# A helical minibinder for an Acinetobacter SinR family protein

The binder covers a mixed surface on its target, a SinR family protein from Acinetobacter. A helix bearing charged and hydrophobic side chains runs beside an aromatic patch, and a neighboring loop exposes backbone groups for hydrogen bonding.

Target sequence: MAVYSITYDLIKTKDYEKLFKGIELISGGNWARPTASQWLISSTKTSAQVRDYLLGCIDTDDKLFVVEIKPDTWASWNISKNVESWFLKPSI

Starting binder, 85 residues: MSDDFDWEALENLKTPEDFMEAAQALQDAGVASSGMEALRIIAFGGSGSAEAREYRRRLSEAKSLDDIDAIFDYMMSAYERRRAQ

Modelled complex:
Amino acid sequence: MAVYSITYDLIKTKDYEKLFKGIELISGGNWARPTASQWLISSTKTSAQVRDYLLGCIDTDDKLFVVEIKPDTWASWNISKNVESWFLKPSI
Amino acid sequence: MSDDFDWEALENLKTPEDFMEAAQALQDAGVASSGMEALRIIAFGGSGSAEAREYRRRLSEAKSLDDIDAIFDYMMSAYERRRAQ
Repeated sequence: MAVYSITYDLIKTKDYEKLFKGIELISGGNWARPTASQWLISSTKTSAQVRDYLLGCIDTDDKLFVVEIKPDTWASWNISKNVESWFLKPSI
Repeated sequence: MSDDFDWEALENLKTPEDFMEAAQALQDAGVASSGMEALRIIAFGGSGSAEAREYRRRLSEAKSLDDIDAIFDYMMSAYERRRAQ
């Protein structure tokens, strides 16, 4: 299981619902949101597989970035303690 | 009641985006740790009901966005039934 940060920039604001549903599908509901613009998911897929699936949920001119975040390599400020705990030990 | 979360904010959710925002609010308030837990609380009152277990099962078996659409319909219907009681 790996934790991925998913960030995106949808040029047209019409399809946030589709992207959200795609994230639900790929994560099996095992996600948290440290900010309004960032999703964390737990997944057995690779970052390339996550990216490739989510490409079907956005337009070709939208931006998408998927990166694995390893334990003890990140820092945060004013993030919910519950979200930080989820990141350290993802569970549903 | 010493509850830091404004449960009245959960009374009029209509769209999938409304549910995801509510789920984030539950995480921020320390009520839920994951999106799955948050949505089960919102729609089914917790993770222990047969409906909450069915939601988890359907999501684990989903293979398409059409499956996700159906799962959201299931969740939102349960939410509406709970509010009608």

All structures and binding outcomes here are computed predictions, with no affinity measurements behind them. Each candidate is made from the best design so far, called the parent, and compared with it. Target residues are labeled as such; all others belong to the binder.

## E21→D

E21, on binder helix 2, has no stable contact with the target. Shortening it to aspartate leaves predicted binding essentially unchanged, and the parent stays. D21 forms a salt bridge with target R33, while binder E17 loses its contacts with target E17. A new ion pair need not bring a net gain.

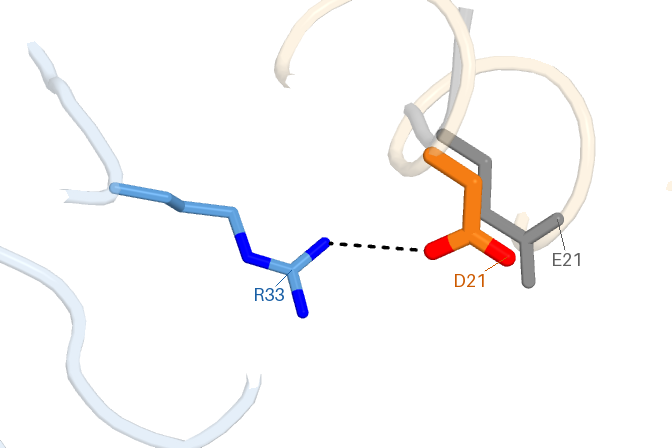
E21→D beside target R33, with the old side chain gray, the new one orange and target residues blue. Only one of the repeated predictions is pictured each time, with dashes for its possible hydrogen bonds; the text follows the consensus of the predictions, so the two can differ.

## Q27→M + M36→R + L65→R

Q27, on helix 2, hydrogen-bonds to the backbone of target W31 and R33. M36, on helix 3, lies against target G29 and I92, and L65, on helix 5, against target K18, K21 and C57. The candidate comes out far behind in the prediction. It cannot be placed reliably on the target, so no contacts explain the loss.

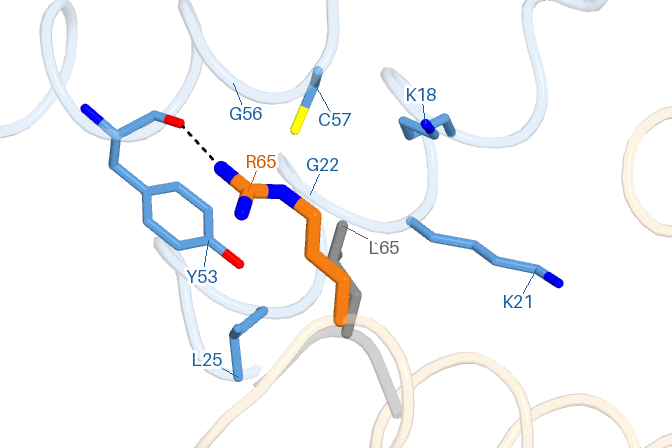
L65→R with target K18, K21, L25, Y53 and C57.

## S34→N + M36→K

Loop residue S34 hydrogen-bonds to the backbone of target S91 and, like M36, touches target I92. With both replaced, predicted binding is reduced. The modelled complex is too uncertain to interpret, and the two effects cannot be separated.

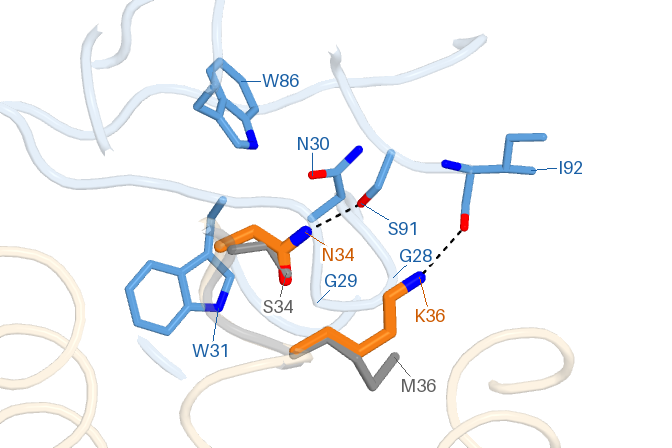
S34→N + M36→K with target G29, W31, S91 and I92.

## M20→V + Q27→I + M36→H

M20, on helix 2, rests on the aromatic patch of target F20, W31 and W39, while Q27 and M36 engage the adjoining loop. This combination is far inferior by the score and yields no dependable pose. Valine has less reach than methionine, and isoleucine lacks glutamine's amide, but no single substitution can be blamed.

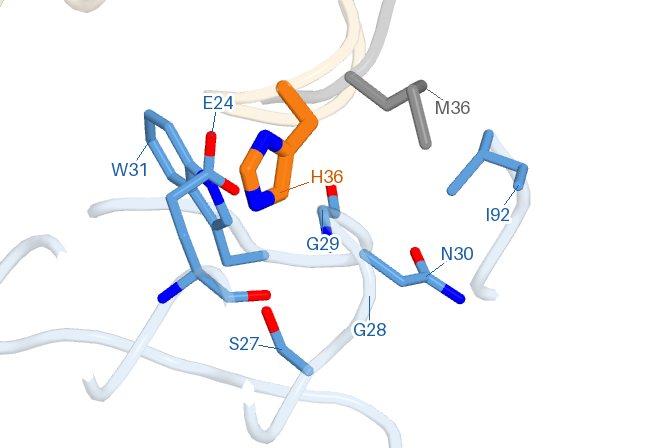
M36→H, laid onto the parent's pose, near target E24, G29, W31 and I92.

## P16→V

P16, on helix 2, contacts target E17 and K21. Valine comes out ahead in the prediction and is carried forward. It keeps both partners, while binder E17 trades its contact with the like-charged target E17 for packing against target Y16 and F20. Removing the proline ring may let this part of the helix settle more favorably.

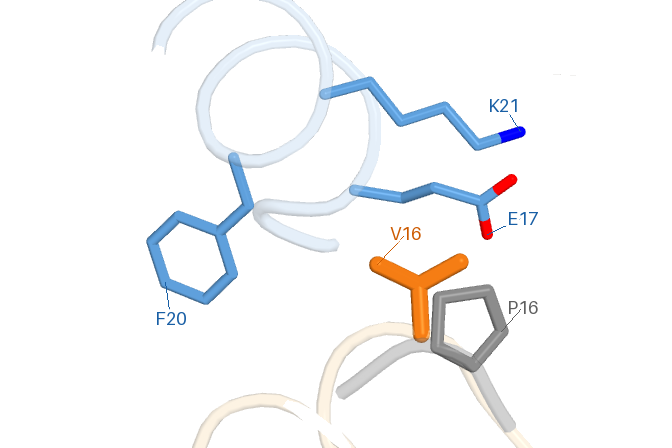
P16→V with target E17, F20 and K21.

## E21→Q + S34→M

In the new parent, E21 only grazes target R33, and S34 touches target I92. Predicted binding is greatly reduced by the pair of substitutions. Q21 finds no lasting partner, M34 lies against target N30, and M20 loses contact with target E24. Either the lost charge or the bulkier loop residue could be responsible.

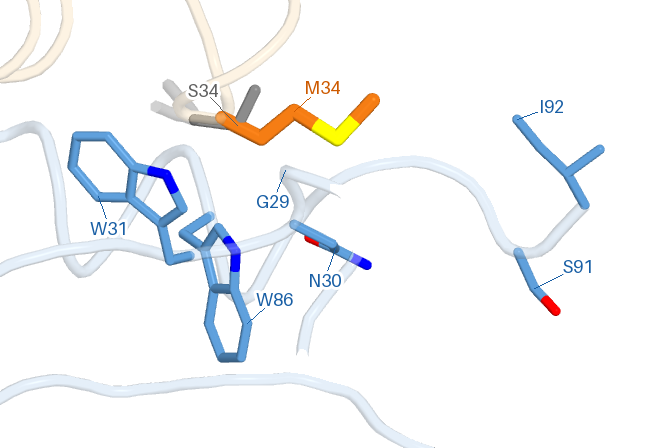
S34→M with target N30, W31, S91 and I92.

## E17→R

Binder E17 packs against target Y16 and F20 and hydrogen-bonds to the backbone of the former, but sits near the negative target D15. Reversing its charge is expected to hurt badly. R17 contacts target E17 instead, while M20 loses target W31 and Q24 loses its bond to target T35. The disturbance along helix 2 probably outweighs any relief of repulsion.

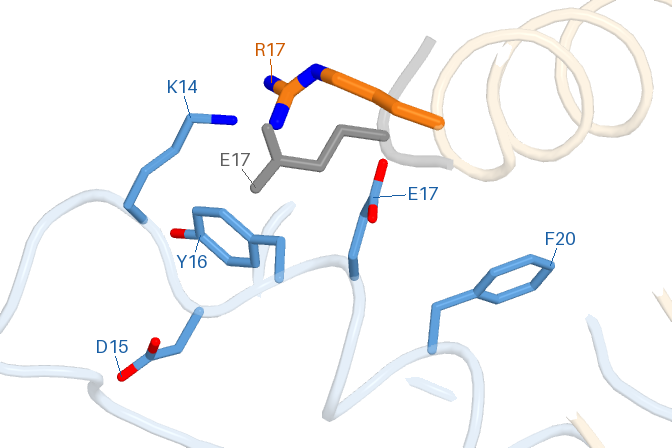
E17→R with target D15, Y16, E17 and F20.

## M20→N + A32→N + G35→V

M20 covers the aromatic patch and target E24. Loop residue A32 and G35, on helix 3, use their backbones to bond to target N82 and W31, respectively. The candidate falls far behind in the prediction, with no trustworthy placement. A polar amide may suit the aromatic patch poorly, and valine may crowd a close backbone approach, but neither idea is tested alone here.

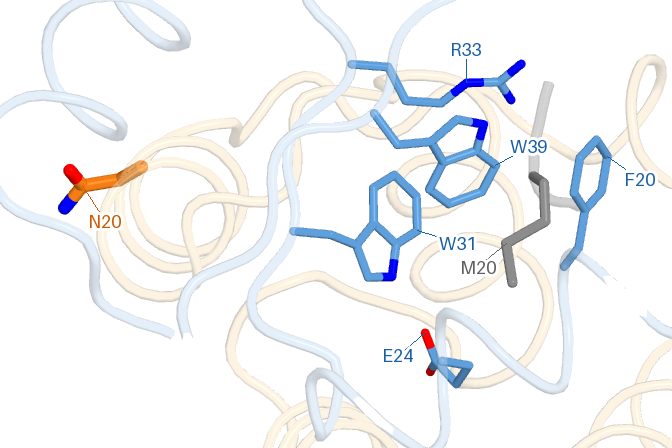
M20→N, laid onto the parent's pose, with target F20, E24, W31 and W39.

## Q27→M

Q27 bonds to the backbone of target W31 and R33, touches target A32, and bonds through its own backbone to target S80. Methionine is inferior by the score. Of those contacts, only the packing against target A32 survives. The likely reason is that exposed backbone needs polar partners, which a similarly sized nonpolar side chain cannot supply.

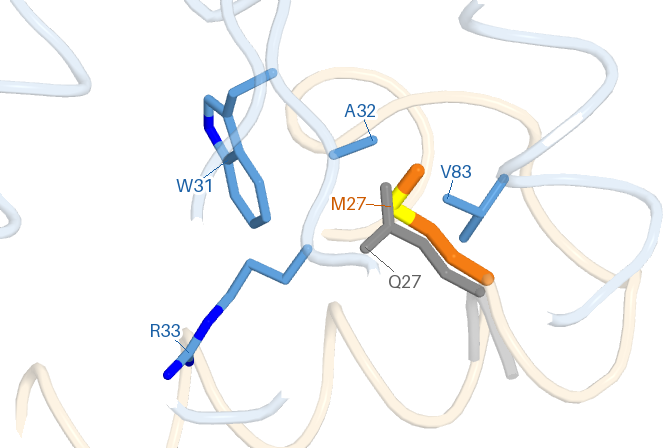
Q27→M with target W31, A32 and R33.

## S34→N + M36→R + K63→R

S34 touches target I92, M36 lies against target G29 and I92, and loop residue K63 skims target L25 and Y53. Predicted binding is improved, and all three substitutions join V16 in the parent.

The binder shifts on the target. R36 lies along target E24, G28 and G29 and forms a salt bridge with that glutamate, while binder E17 gains one with target R33. N34 and R63 make only marginal contact. The new ion pairs are a plausible explanation, although no substitution is isolated. N34 and R36 each appear earlier in losing combinations, so their value may depend on the surrounding sequence.

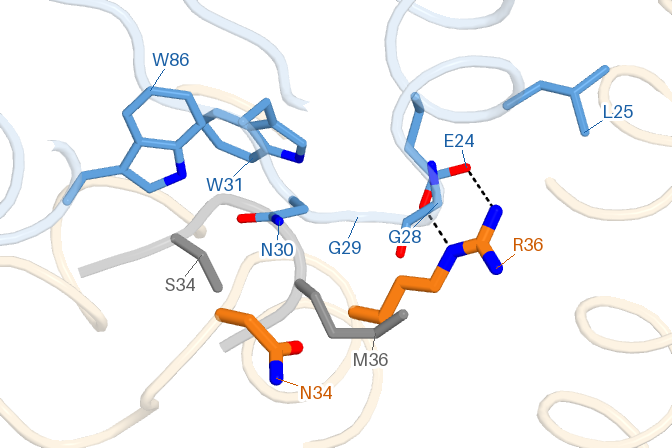
M36→R + S34→N with target E24, G28, G29 and N30.

## I68→H

I68, on helix 5, sits against target K21 and L25. Histidine comes out behind in the prediction. It keeps both partners and adds hydrogen bonds to target E24 and the backbone of target K21, but F72 loses target E24. The added bonds may not repay the cost of taking a polar ring out of water.

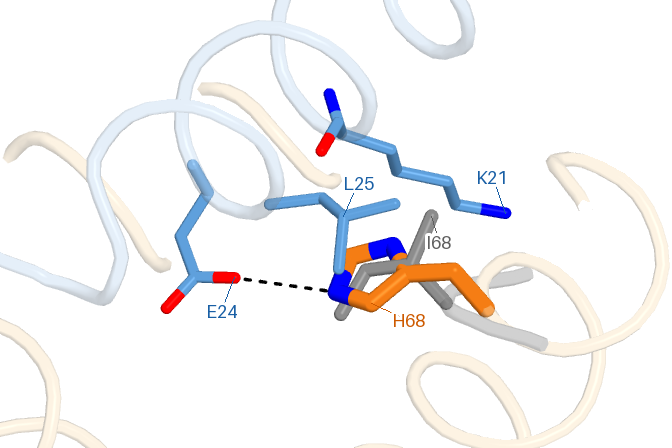
I68→H with target K21, E24 and L25.

## E17→R + E21→D + D28→Q

Binder E17 and E21 now both form salt bridges with target R33. D28, farther along helix 2, bonds to target S80 and touches target N82. By the score, the candidate is far inferior. D21 keeps its bridge, but R17 has none, and Q28 merely rests against target S80. R17 is a likely contributor, since it is also unfavorable alone in an earlier parent.

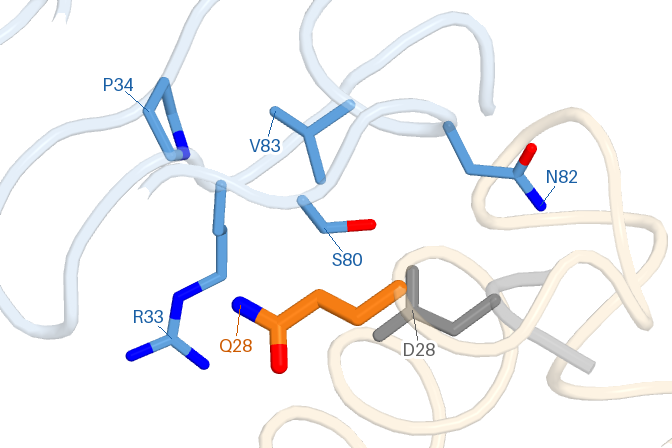
D28→Q with target R33, S80 and N82.

## E21→D + Q24→G + D28→Q

The same substitutions at E21 and D28 now accompany one at Q24, a helix 2 residue that contacts target W31 and R33 and bonds to the latter's backbone. Predicted binding is about the same, so the parent is retained. D21 holds its salt bridge, G24 makes little contact, and Q28 bonds to target S80, N82 and the backbone of target R33. Q28 may be taking over a role that Q24 vacates.

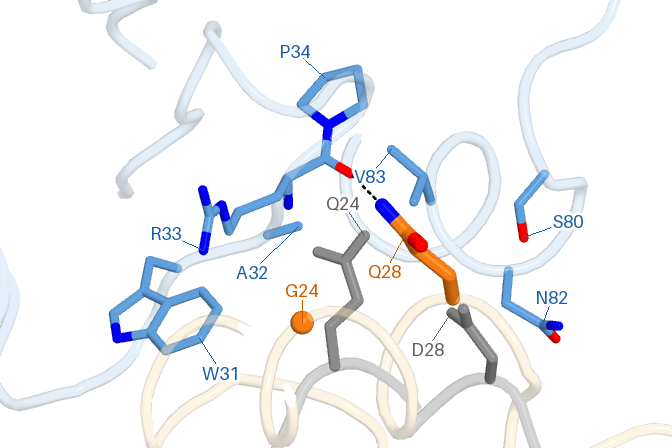
D28→Q + Q24→G with target W31, R33, S80 and N82.

## V16→Q + Q24→D + F72→Q

V16 contacts target E17, F20 and K21; Q24 meets target W31 and R33; and F72, on helix 5, covers target K21 and E24. Together these substitutions are expected to hurt severely. No reliable pose emerges to show why, though making two hydrophobic contacts polar could loosen the packing against the target helix.

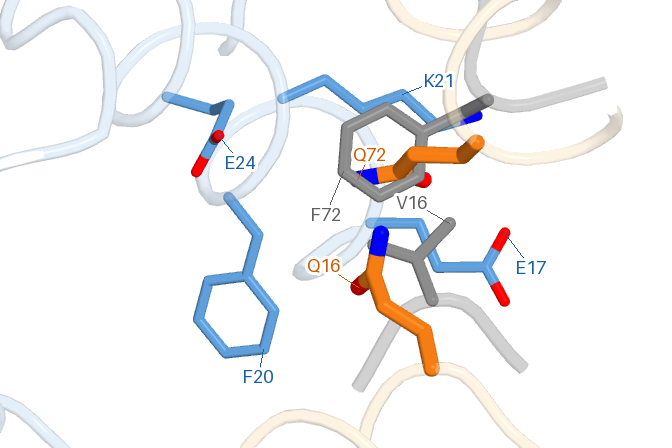
V16→Q + F72→Q with target E17, F20, K21 and E24.

## D28→Q

Here D28, the partner of target S80 and N82, changes alone. Predicted binding is reduced. Q28 leaves those residues to bond with the backbone of target R33 and P34, and L65 loses target Y53. The neutral result alongside E21→D + Q24→G suggests that those substitutions offset this cost, perhaps because glycine makes room for the longer side chain.

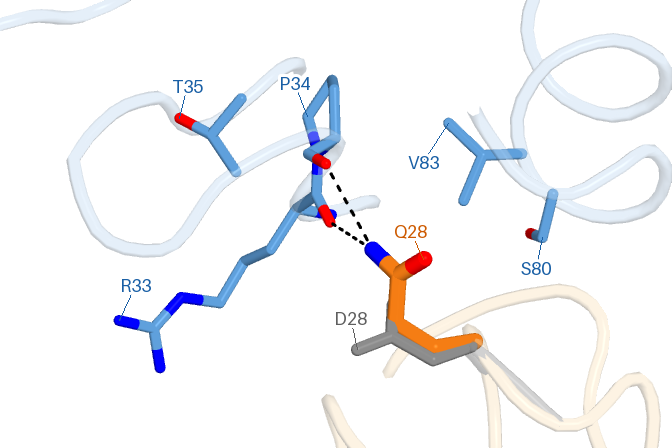
D28→Q, with the parent laid onto the new pose, near target R33, P34 and S80.

## G35→M

In this parent, G35 makes a backbone-to-backbone hydrogen bond with target G29. Methionine puts the candidate far behind in the prediction. M35 reaches target W31, but the backbone bond disappears, and A23 loses its own contact with that tryptophan. Glycine probably permits a close approach that a large side chain obstructs.

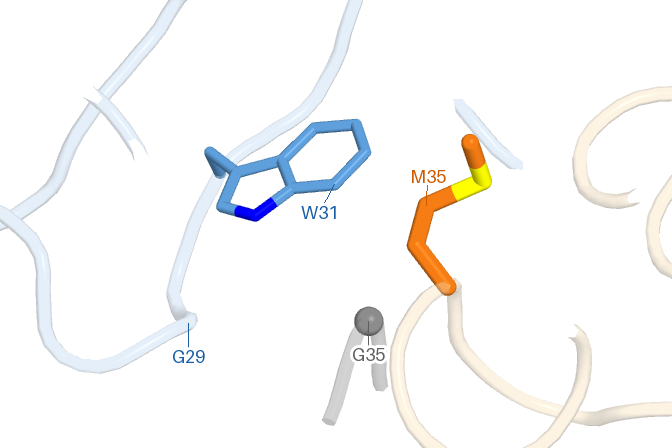
G35→M with target G29 and W31.

## N34→T

N34 only brushes target G29. Threonine proves inferior by the score. Its own contacts remain faint and explain little, but binder E17 loses its salt bridge with target R33 and Q24 loses target W31. The branched side chain may act indirectly, by altering the loop's shape.

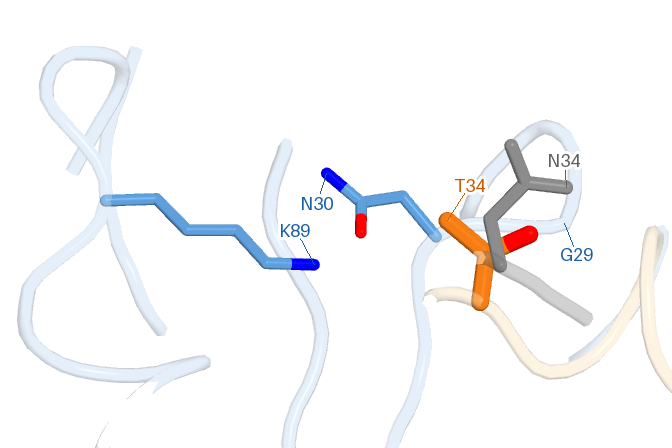
N34→T with target G29, N30 and K89.

## D28→S + R63→N

D28 bonds to target S80 and touches target N82, while R63 lies at the fringe of target L25 and Y53. The candidate is superior by the score, and both substitutions are kept. S28 hydrogen-bonds to target N82 as well as touching it, Q27 gains a bond to target K89, and N63 stays peripheral. The contacts suggest that a small, neutral side chain fits position 28, but N63 may also contribute.

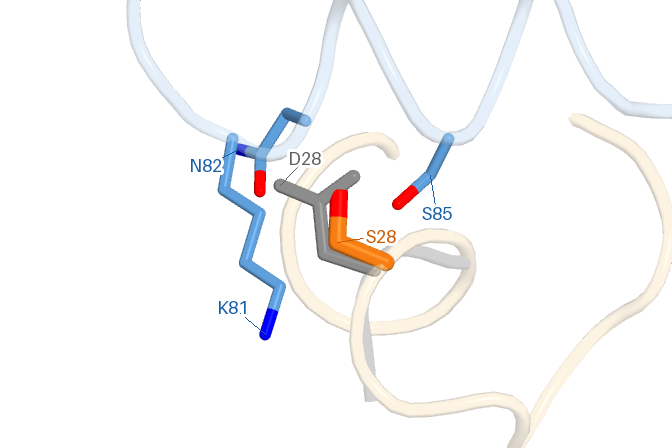
D28→S, with the parent laid onto the new pose, near target K81, N82 and S85.

## P16→V + D28→S + S34→N + M36→R + K63→N

The best design overall carries these five substitutions. It comes out far ahead of the start in the prediction, and its interface is modelled with confidence.

Final sequence: MSDDFDWEALENLKTVEDFMEAAQALQSAGVASNGREALRIIAFGGSGSAEAREYRRRLSEANSLDDIDAIFDYMMSAYERRRAQ

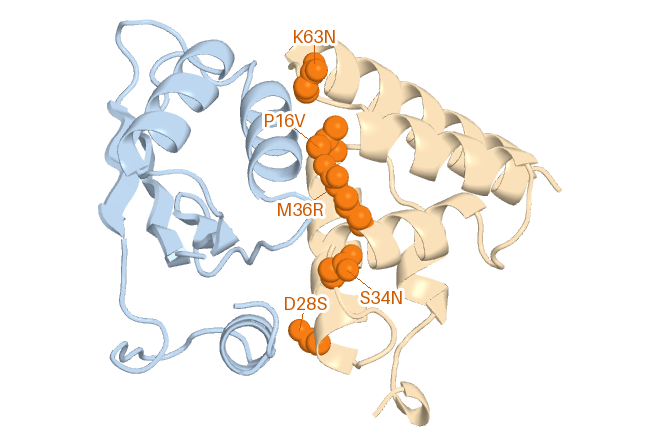
The whole final complex, with the target pale blue, the binder pale orange and side chains that differ from the start as orange spheres.

## What the predictions favor on this target

The predictions favor hydrophobic packing across the aromatic patch and the target helix. V16 meets target F20 and K21, M20 covers target W31 and W39, and the small A23 fits against target W31. From helix 5, L65 reaches target Y53 and C57, while I68 and F72 together cover target K21, E24 and L25.

Complementary charges surround this core: acids at 17 and 21 for target R33, arginine at 36 for target E24, and aspartate at 69 for target K21. The polar edge is served by glutamines at 24 and 27, which bond to the backbone of target R33 and to target K89, and by serine at 28 for target N82. Glycine at 35 lets the two backbones meet, and asparagine is preferred to threonine at 34.

Single substitutions argue against arginine at 17, methionine at 27 or 35, histidine at 68, and glutamine at 28 without compensating changes. Several of these make new contacts and still reduce predicted binding, so each gain must be weighed against what the rest of the interface loses.